Q: The target is a DUF2087 domain-containing protein from Eubacteriales: MDDREKLQRYLTEDGLLKQYPSKKPLRMLALARIAEHFEMGRKYTEKEVNEIIRGSQTFSDHELIRRELFTYGFLGRLRDGSSYWREKKGVE

The starting design is a 67-residue minibinder: EEEEEEDDDLTEGERAMRALAAELSEAELDDYLIAEGLLDESGRPLLSPDDPRYAERMRRIEEARRQ

In silico complex, binder last:
Amino acid sequence: MDDREKLQRYLTEDGLLKQYPSKKPLRMLALARIAEHFEMGRKYTEKEVNEIIRGSQTFSDHELIRRELFTYGFLGRLRDGSSYWREKKGVE
Amino acid sequence: EEEEEEDDDLTEGERAMRALAAELSEAELDDYLIAEGLLDESGRPLLSPDDPRYAERMRRIEEARRQ
Repeated sequence: MDDREKLQRYLTEDGLLKQYPSKKPLRMLALARIAEHFEMGRKYTEKEVNEIIRGSQTFSDHELIRRELFTYGFLGRLRDGSSYWREKKGVE
Repeated sequence: EEEEEEDDDLTEGERAMRALAAELSEAELDDYLIAEGLLDESGRPLLSPDDPRYAERMRRIEEARRQ
């Protein structure tokens, strides 16, 4: 079964992530899906990033997801956390 | 089938990072990770969380916190 098809088990009917996958290939797909909600070339505050993440998943773990998006290179940020931006990873 | 909390491929470094992230502010965690050589000064990862050396460095962070 294709990993994209397996990811469907982690989504609501509306396409929101309802559970963060523990298998790394699925986590990367889930993170890439969330990252698609960010516009390339736009800067975001930490609060704005959190709100976008909240709107893309139903569990209360937006801080984890934000850290994971940064750790795996889907988002960049300033060291003080004052600005985030979307990186090209997962754009394809 | 039950909800899957089974540990599939989370490394010890990933678990440690998540545990510390639950306790520390983002800035505090970054300072520790930079000091241990896990992030560069821009906050980009120098080691993958999959790397065993990542987990070893995270242990040093945990020890430093215990005092």

How does it sit on the target?

A: It has no reliable placement. All structures here are modelled, and every verdict on binding is a prediction from the modelled interface, not a measurement.

Q: What does mutating binder Leu29 to Met, in helix 3, do?

A: Leu29 has no dependable contacts to compare. Predicted binding is improved, making this variant the running best. Met29 lies against target Arg67, perhaps because its flexible chain fits along arginine's hydrocarbon stem.

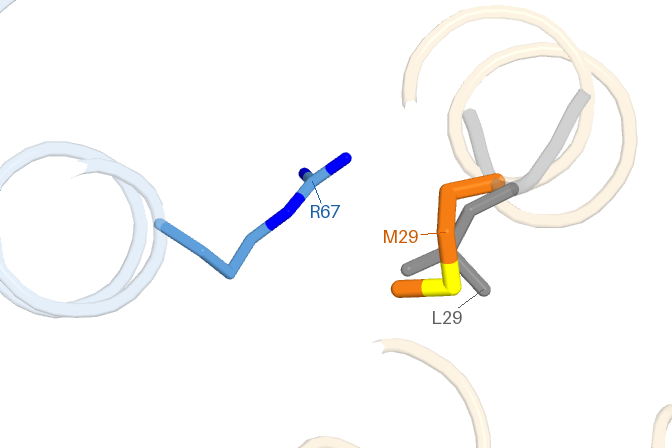
Leu29 to Met beside target Arg67, with the old side chain gray, the new orange and target residues blue. Each close-up shows one of several predicted models, with close polar atoms joined by dashes; the description keeps to bonds found in a majority of the models.

Q: And Glu14 to Lys, in helix 2?

A: Glu14 forms salt bridges with target Lys24 and Arg27 and hydrogen-bonds to target Tyr72. The variant ranks worse and is dropped. Its placement becomes uncertain, probably because lysine brings positive charge to a positive patch.

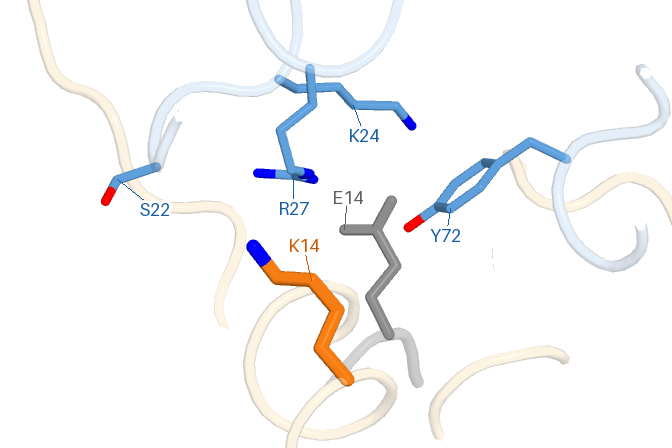
Glu14 to Lys, overlaid on the earlier pose, with target Lys24, Arg27 and Tyr72.

Q: What about Asp9 to Glu, Arg18 to Tyr and Asp30 to Glu?

A: Asp9 touches target Lys23 and Lys24 and pairs with Arg27. Arg18 bridges to target Glu68 near the like-charged Arg27, and Asp30 to target Arg67 and Arg77. Predicted affinity decreases, so none is kept. No clear pose emerges; disturbed salt bridges may be responsible, but no single mutation can be blamed.

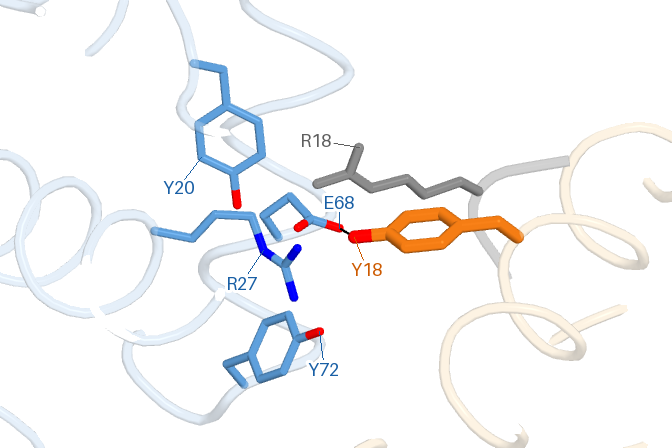
Arg18 to Tyr with target Tyr20, Arg27, Glu68 and Tyr72.

Q: How does Pro45 to Met fare?

A: This loop proline rests on target Phe70. The variant is a better predicted binder and becomes the running best. Met45 reaches both Phe70 and Thr71 on the target, suggesting that a longer nonpolar chain covers this surface better. Other contacts shift too: binder Met29 gains target Phe70, while binder Asp30 loses its bridge to target Arg67.

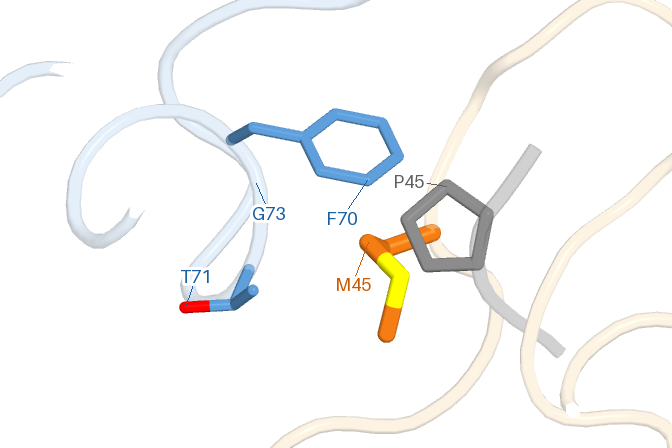
Pro45 to Met with target Phe70, Thr71 and Gly73.

Q: And Glu1 to Gly with Glu26 to Gln?

A: Glu1 has no lasting partner. Glu26, in helix 3, bridges to target Arg77 and hydrogen-bonds to Tyr84, but lies near target Glu46. The pair ranks better and is carried forward. Gln26 still touches Arg77 and bonds to Tyr84. Relief from Glu46's repulsion may outweigh the lost salt bridge, though Gly1 could also contribute.

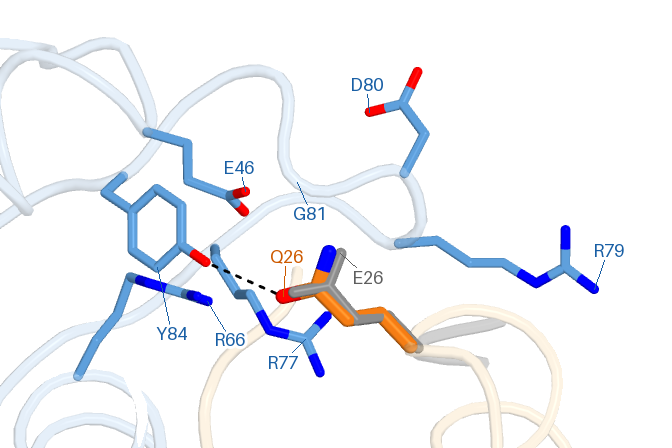
Glu26 to Gln with target Glu46, Arg77 and Tyr84.

Q: What happens with Leu33 to Phe?

A: Leu33, in helix 3, makes no consistent target contact. Predicted binding is reduced, so leucine stays. Phe33 finds no partner either. Binder Gln26 and Ile34 gain contacts with target Arg79, while binder residues 7 to 9 lose some with target Ser22 and Lys23. The bulkier ring may shift the binder's own packing.

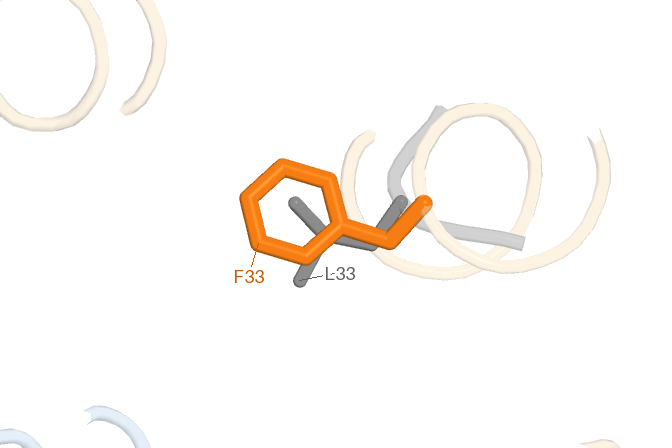
Leu33 to Phe, with no target residue near enough to draw.

Q: What of Glu4 to Asp, Asp9 to Glu and Met45 to Glu?

A: Glu4 has no regular partner, Asp9 engages target Lys23, Lys24 and Arg27, and Met45 covers target Phe70 and Thr71. This variant ranks far worse and is discarded. It cannot be placed reliably. A charge against Phe70 is plausibly costly, although lengthening Asp9 may matter too.

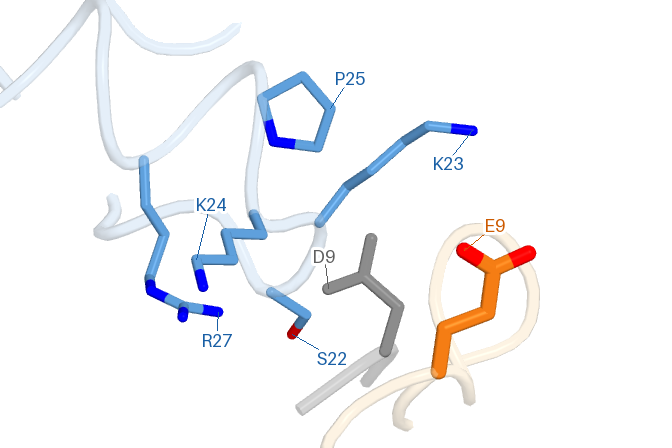
Asp9 to Glu with target Lys23, Lys24 and Arg27.

Q: And Glu6 to Asp?

A: Glu6, in helix 1, holds no stable target contact. Predicted binding is essentially unchanged, and the running best stands. Asp6 only grazes target Ser22, consistent with a peripheral position.

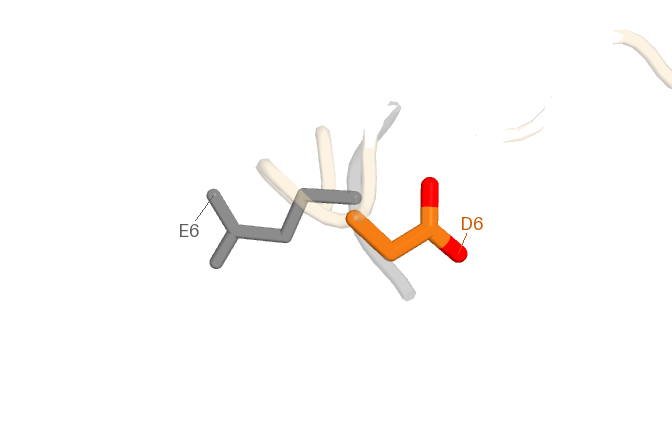
Glu6 to Asp, with no target residue within drawing range.

Q: How about Met17 to Arg, Ser42 to Thr and Pro49 to Thr?

A: Met17 rests on target Thr71, Ser42 brushes target Arg77, Leu78 and Trp85, and Pro49 meets target Tyr72. Predicted affinity decreases sharply, and all three are dropped. The pose is unresolved. Losing nonpolar cover over Thr71 and Tyr72 is one possible cause.

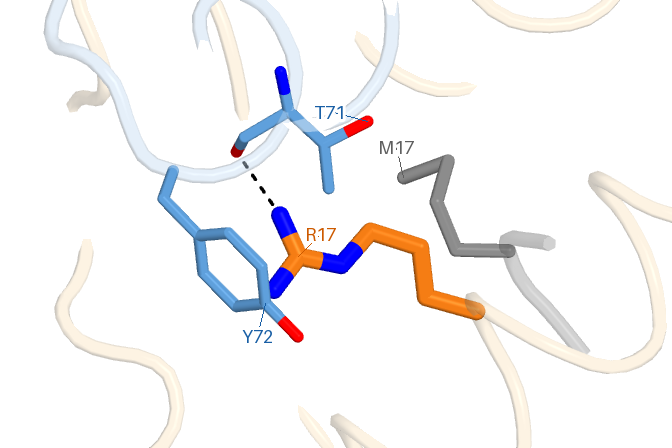
Met17 to Arg with target Thr71 and Tyr72.

Q: What does Ala27 to Glu do?

A: Ala27, in helix 3, touches target Arg79. The variant ranks about the same and is not adopted. Glu27 leans on Arg79 without forming a salt bridge, and binder Gln26 loses its hydrogen bond to target Tyr84. A nearby opposite charge is apparently not enough.

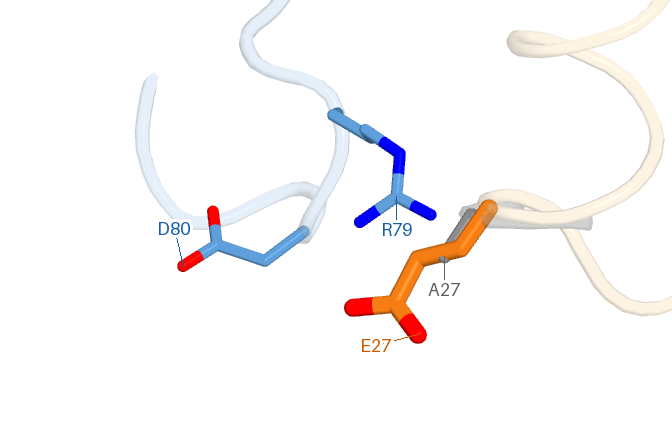
Ala27 to Glu with target Arg79 and Asp80.

Q: And Ala27 to His, Leu39 to Arg and Ser42 to Val?

A: Ala27 meets target Arg79, Leu39 lies against target Phe70, and Ser42 skims target Arg77, Leu78 and Trp85. This is a far poorer predicted binder and is set aside. It has no dependable pose, possibly because arginine replaces a hydrophobic partner of Phe70, though the three effects cannot be separated.

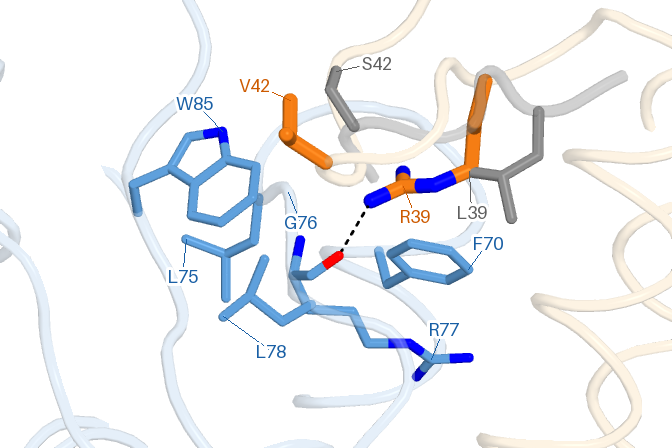
Leu39 to Arg and Ser42 to Val with target Phe70, Arg77, Leu78 and Trp85.

Q: What about Glu2 to Gln, Asp7 to Leu and Glu23 to Ser?

A: Only Asp7 has a steady contact, a backbone hydrogen bond to target Lys23. Predicted binding is improved, and all three join the running best. Leu7's backbone bonds to both target Ser22 and Lys23, while Gln2 and Ser23 remain unengaged. The extra bond or the reduced negative charge might help, but no mutation earns individual credit.

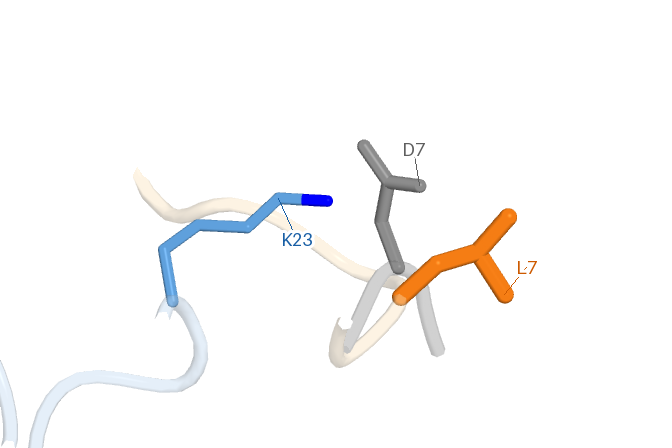
Asp7 to Leu with target Lys23.

Q: How does Leu33 to Phe behave on this background?

A: Leu33 still lacks a target partner. The mutation is predicted to impair binding greatly and is rejected. Phe33 gains no partner, while binder Glu14 loses packing against target Tyr72 and binder Gln26 its bond to target Tyr84. Some packing appears elsewhere, again suggesting an indirect effect through the binder's shape.

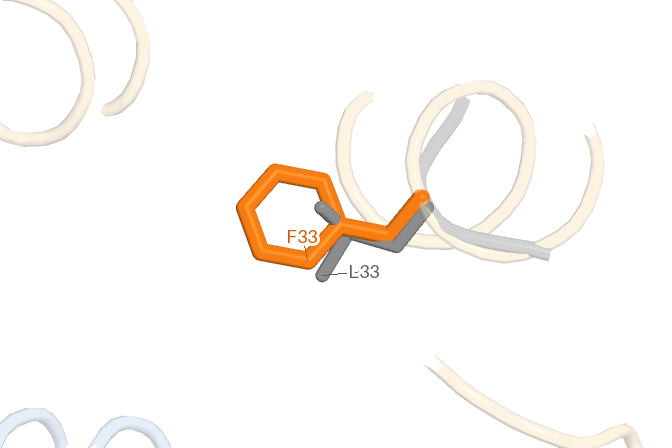
Leu33 to Phe, with no target residue close enough to show.

Q: And Glu5 to Gln, Arg18 to Gln and Pro49 to Thr?

A: Glu5 grazes target Ser22, Arg18 bridges to target Glu68, and Pro49 rests on target Tyr72. The variant ranks far worse and is not kept. Gln5 has no partner and Gln18 scarcely reaches Glu68, while Thr49 keeps Tyr72 and hydrogen-bonds to target Lys24. The lost salt bridge or a loop loosened without proline could explain it.

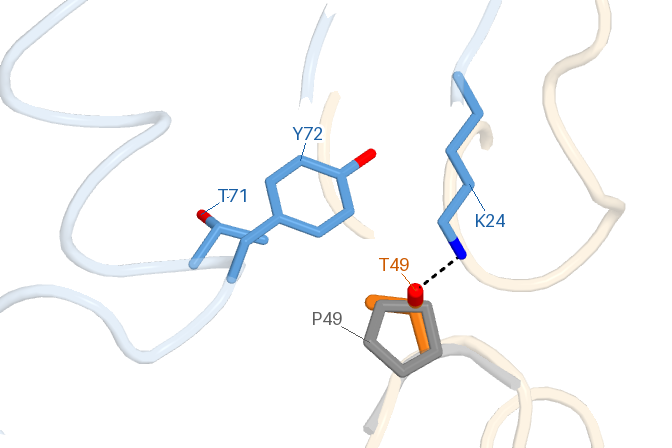
Pro49 to Thr with target Lys24, Thr71 and Tyr72.

Q: What happens with Glu14 to Gln?

A: Glu14 pairs with target Lys24 and Arg27 and hydrogen-bonds to target Tyr72. Predicted binding is greatly reduced, so glutamate stays. The binder loses its defined placement. Since glutamine is similar in size but neutral, the negative charge appears to be what matters, which also fits the lysine result.

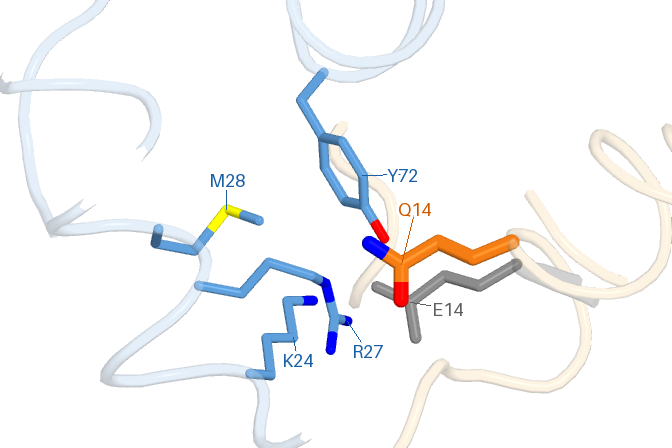
Glu14 to Gln, overlaid on the earlier pose, with target Lys24, Arg27 and Tyr72.

Q: And Glu3 to Gln, Glu6 to Asp and Ala21 to Arg?

A: Neither glutamate has a lasting contact, and Ala21, in helix 2, just brushes target Arg67. Predicted affinity increases, and all three are kept. Arg21 lies against target Arg67 and Thr71, hydrogen-bonds to Thr71 and bridges to target Glu68. Gln3 and Asp6 make only glancing contacts. Binder Glu4 and Leu7 gain packing on target Leu64 and Tyr20 respectively, while binder Asp9 loses some on target Lys23 and Lys24. Arg21's reach and charge seem the likeliest explanation, though it is not tested alone.

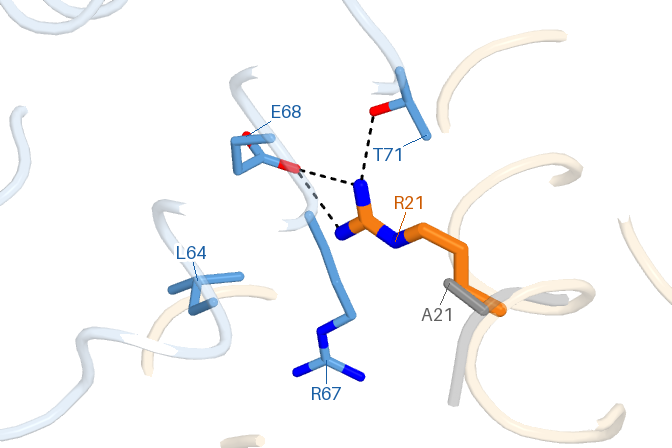
Ala21 to Arg with target Leu64, Arg67, Glu68 and Thr71.

Q: Which design is best overall?

A: That variant, which ranks far better than the start and has a confidently predicted interface: GQQEEDLDDLTEGERAMRALRASLSQAEMDDYLIAEGLLDESGRMLLSPDDPRYAERMRRIEEARRQ

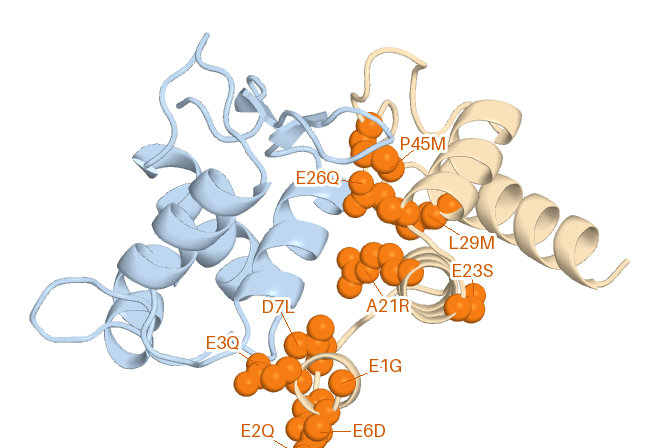
The final complex, with the target pale blue, the binder pale orange and side chains that differ from the start as orange spheres.

Q: What does this target want from a binder?

A: The predictions favor nonpolar packing flanked by matched charges. Binder Met17, Leu39, Met45 and Pro49 cover target Phe70, Thr71 and Tyr72, and single mutations support methionine at binder positions 29 and 45.

Acidic side chains suit the target's basic patches. The clearest case is binder Glu14 at target Lys24, joined in the model by binder Asp8, Asp30, Asp31 and Asp50 at target Lys23, Arg77, Arg79 and Lys24 respectively. Binder Arg18 and Arg21 complement target Glu68, and neutral Gln26 seems suited to the area near target Glu46, though that evidence comes from combined mutations.

The predictions disfavor neutralizing or reversing binder Glu14's charge, and enlarging binder Leu33 to Phe even though it has no target partner. Less certainly, they argue against charged side chains at binder positions 17, 39 and 45, and against replacing binder Asp9, Arg18, Ser42 or Pro49.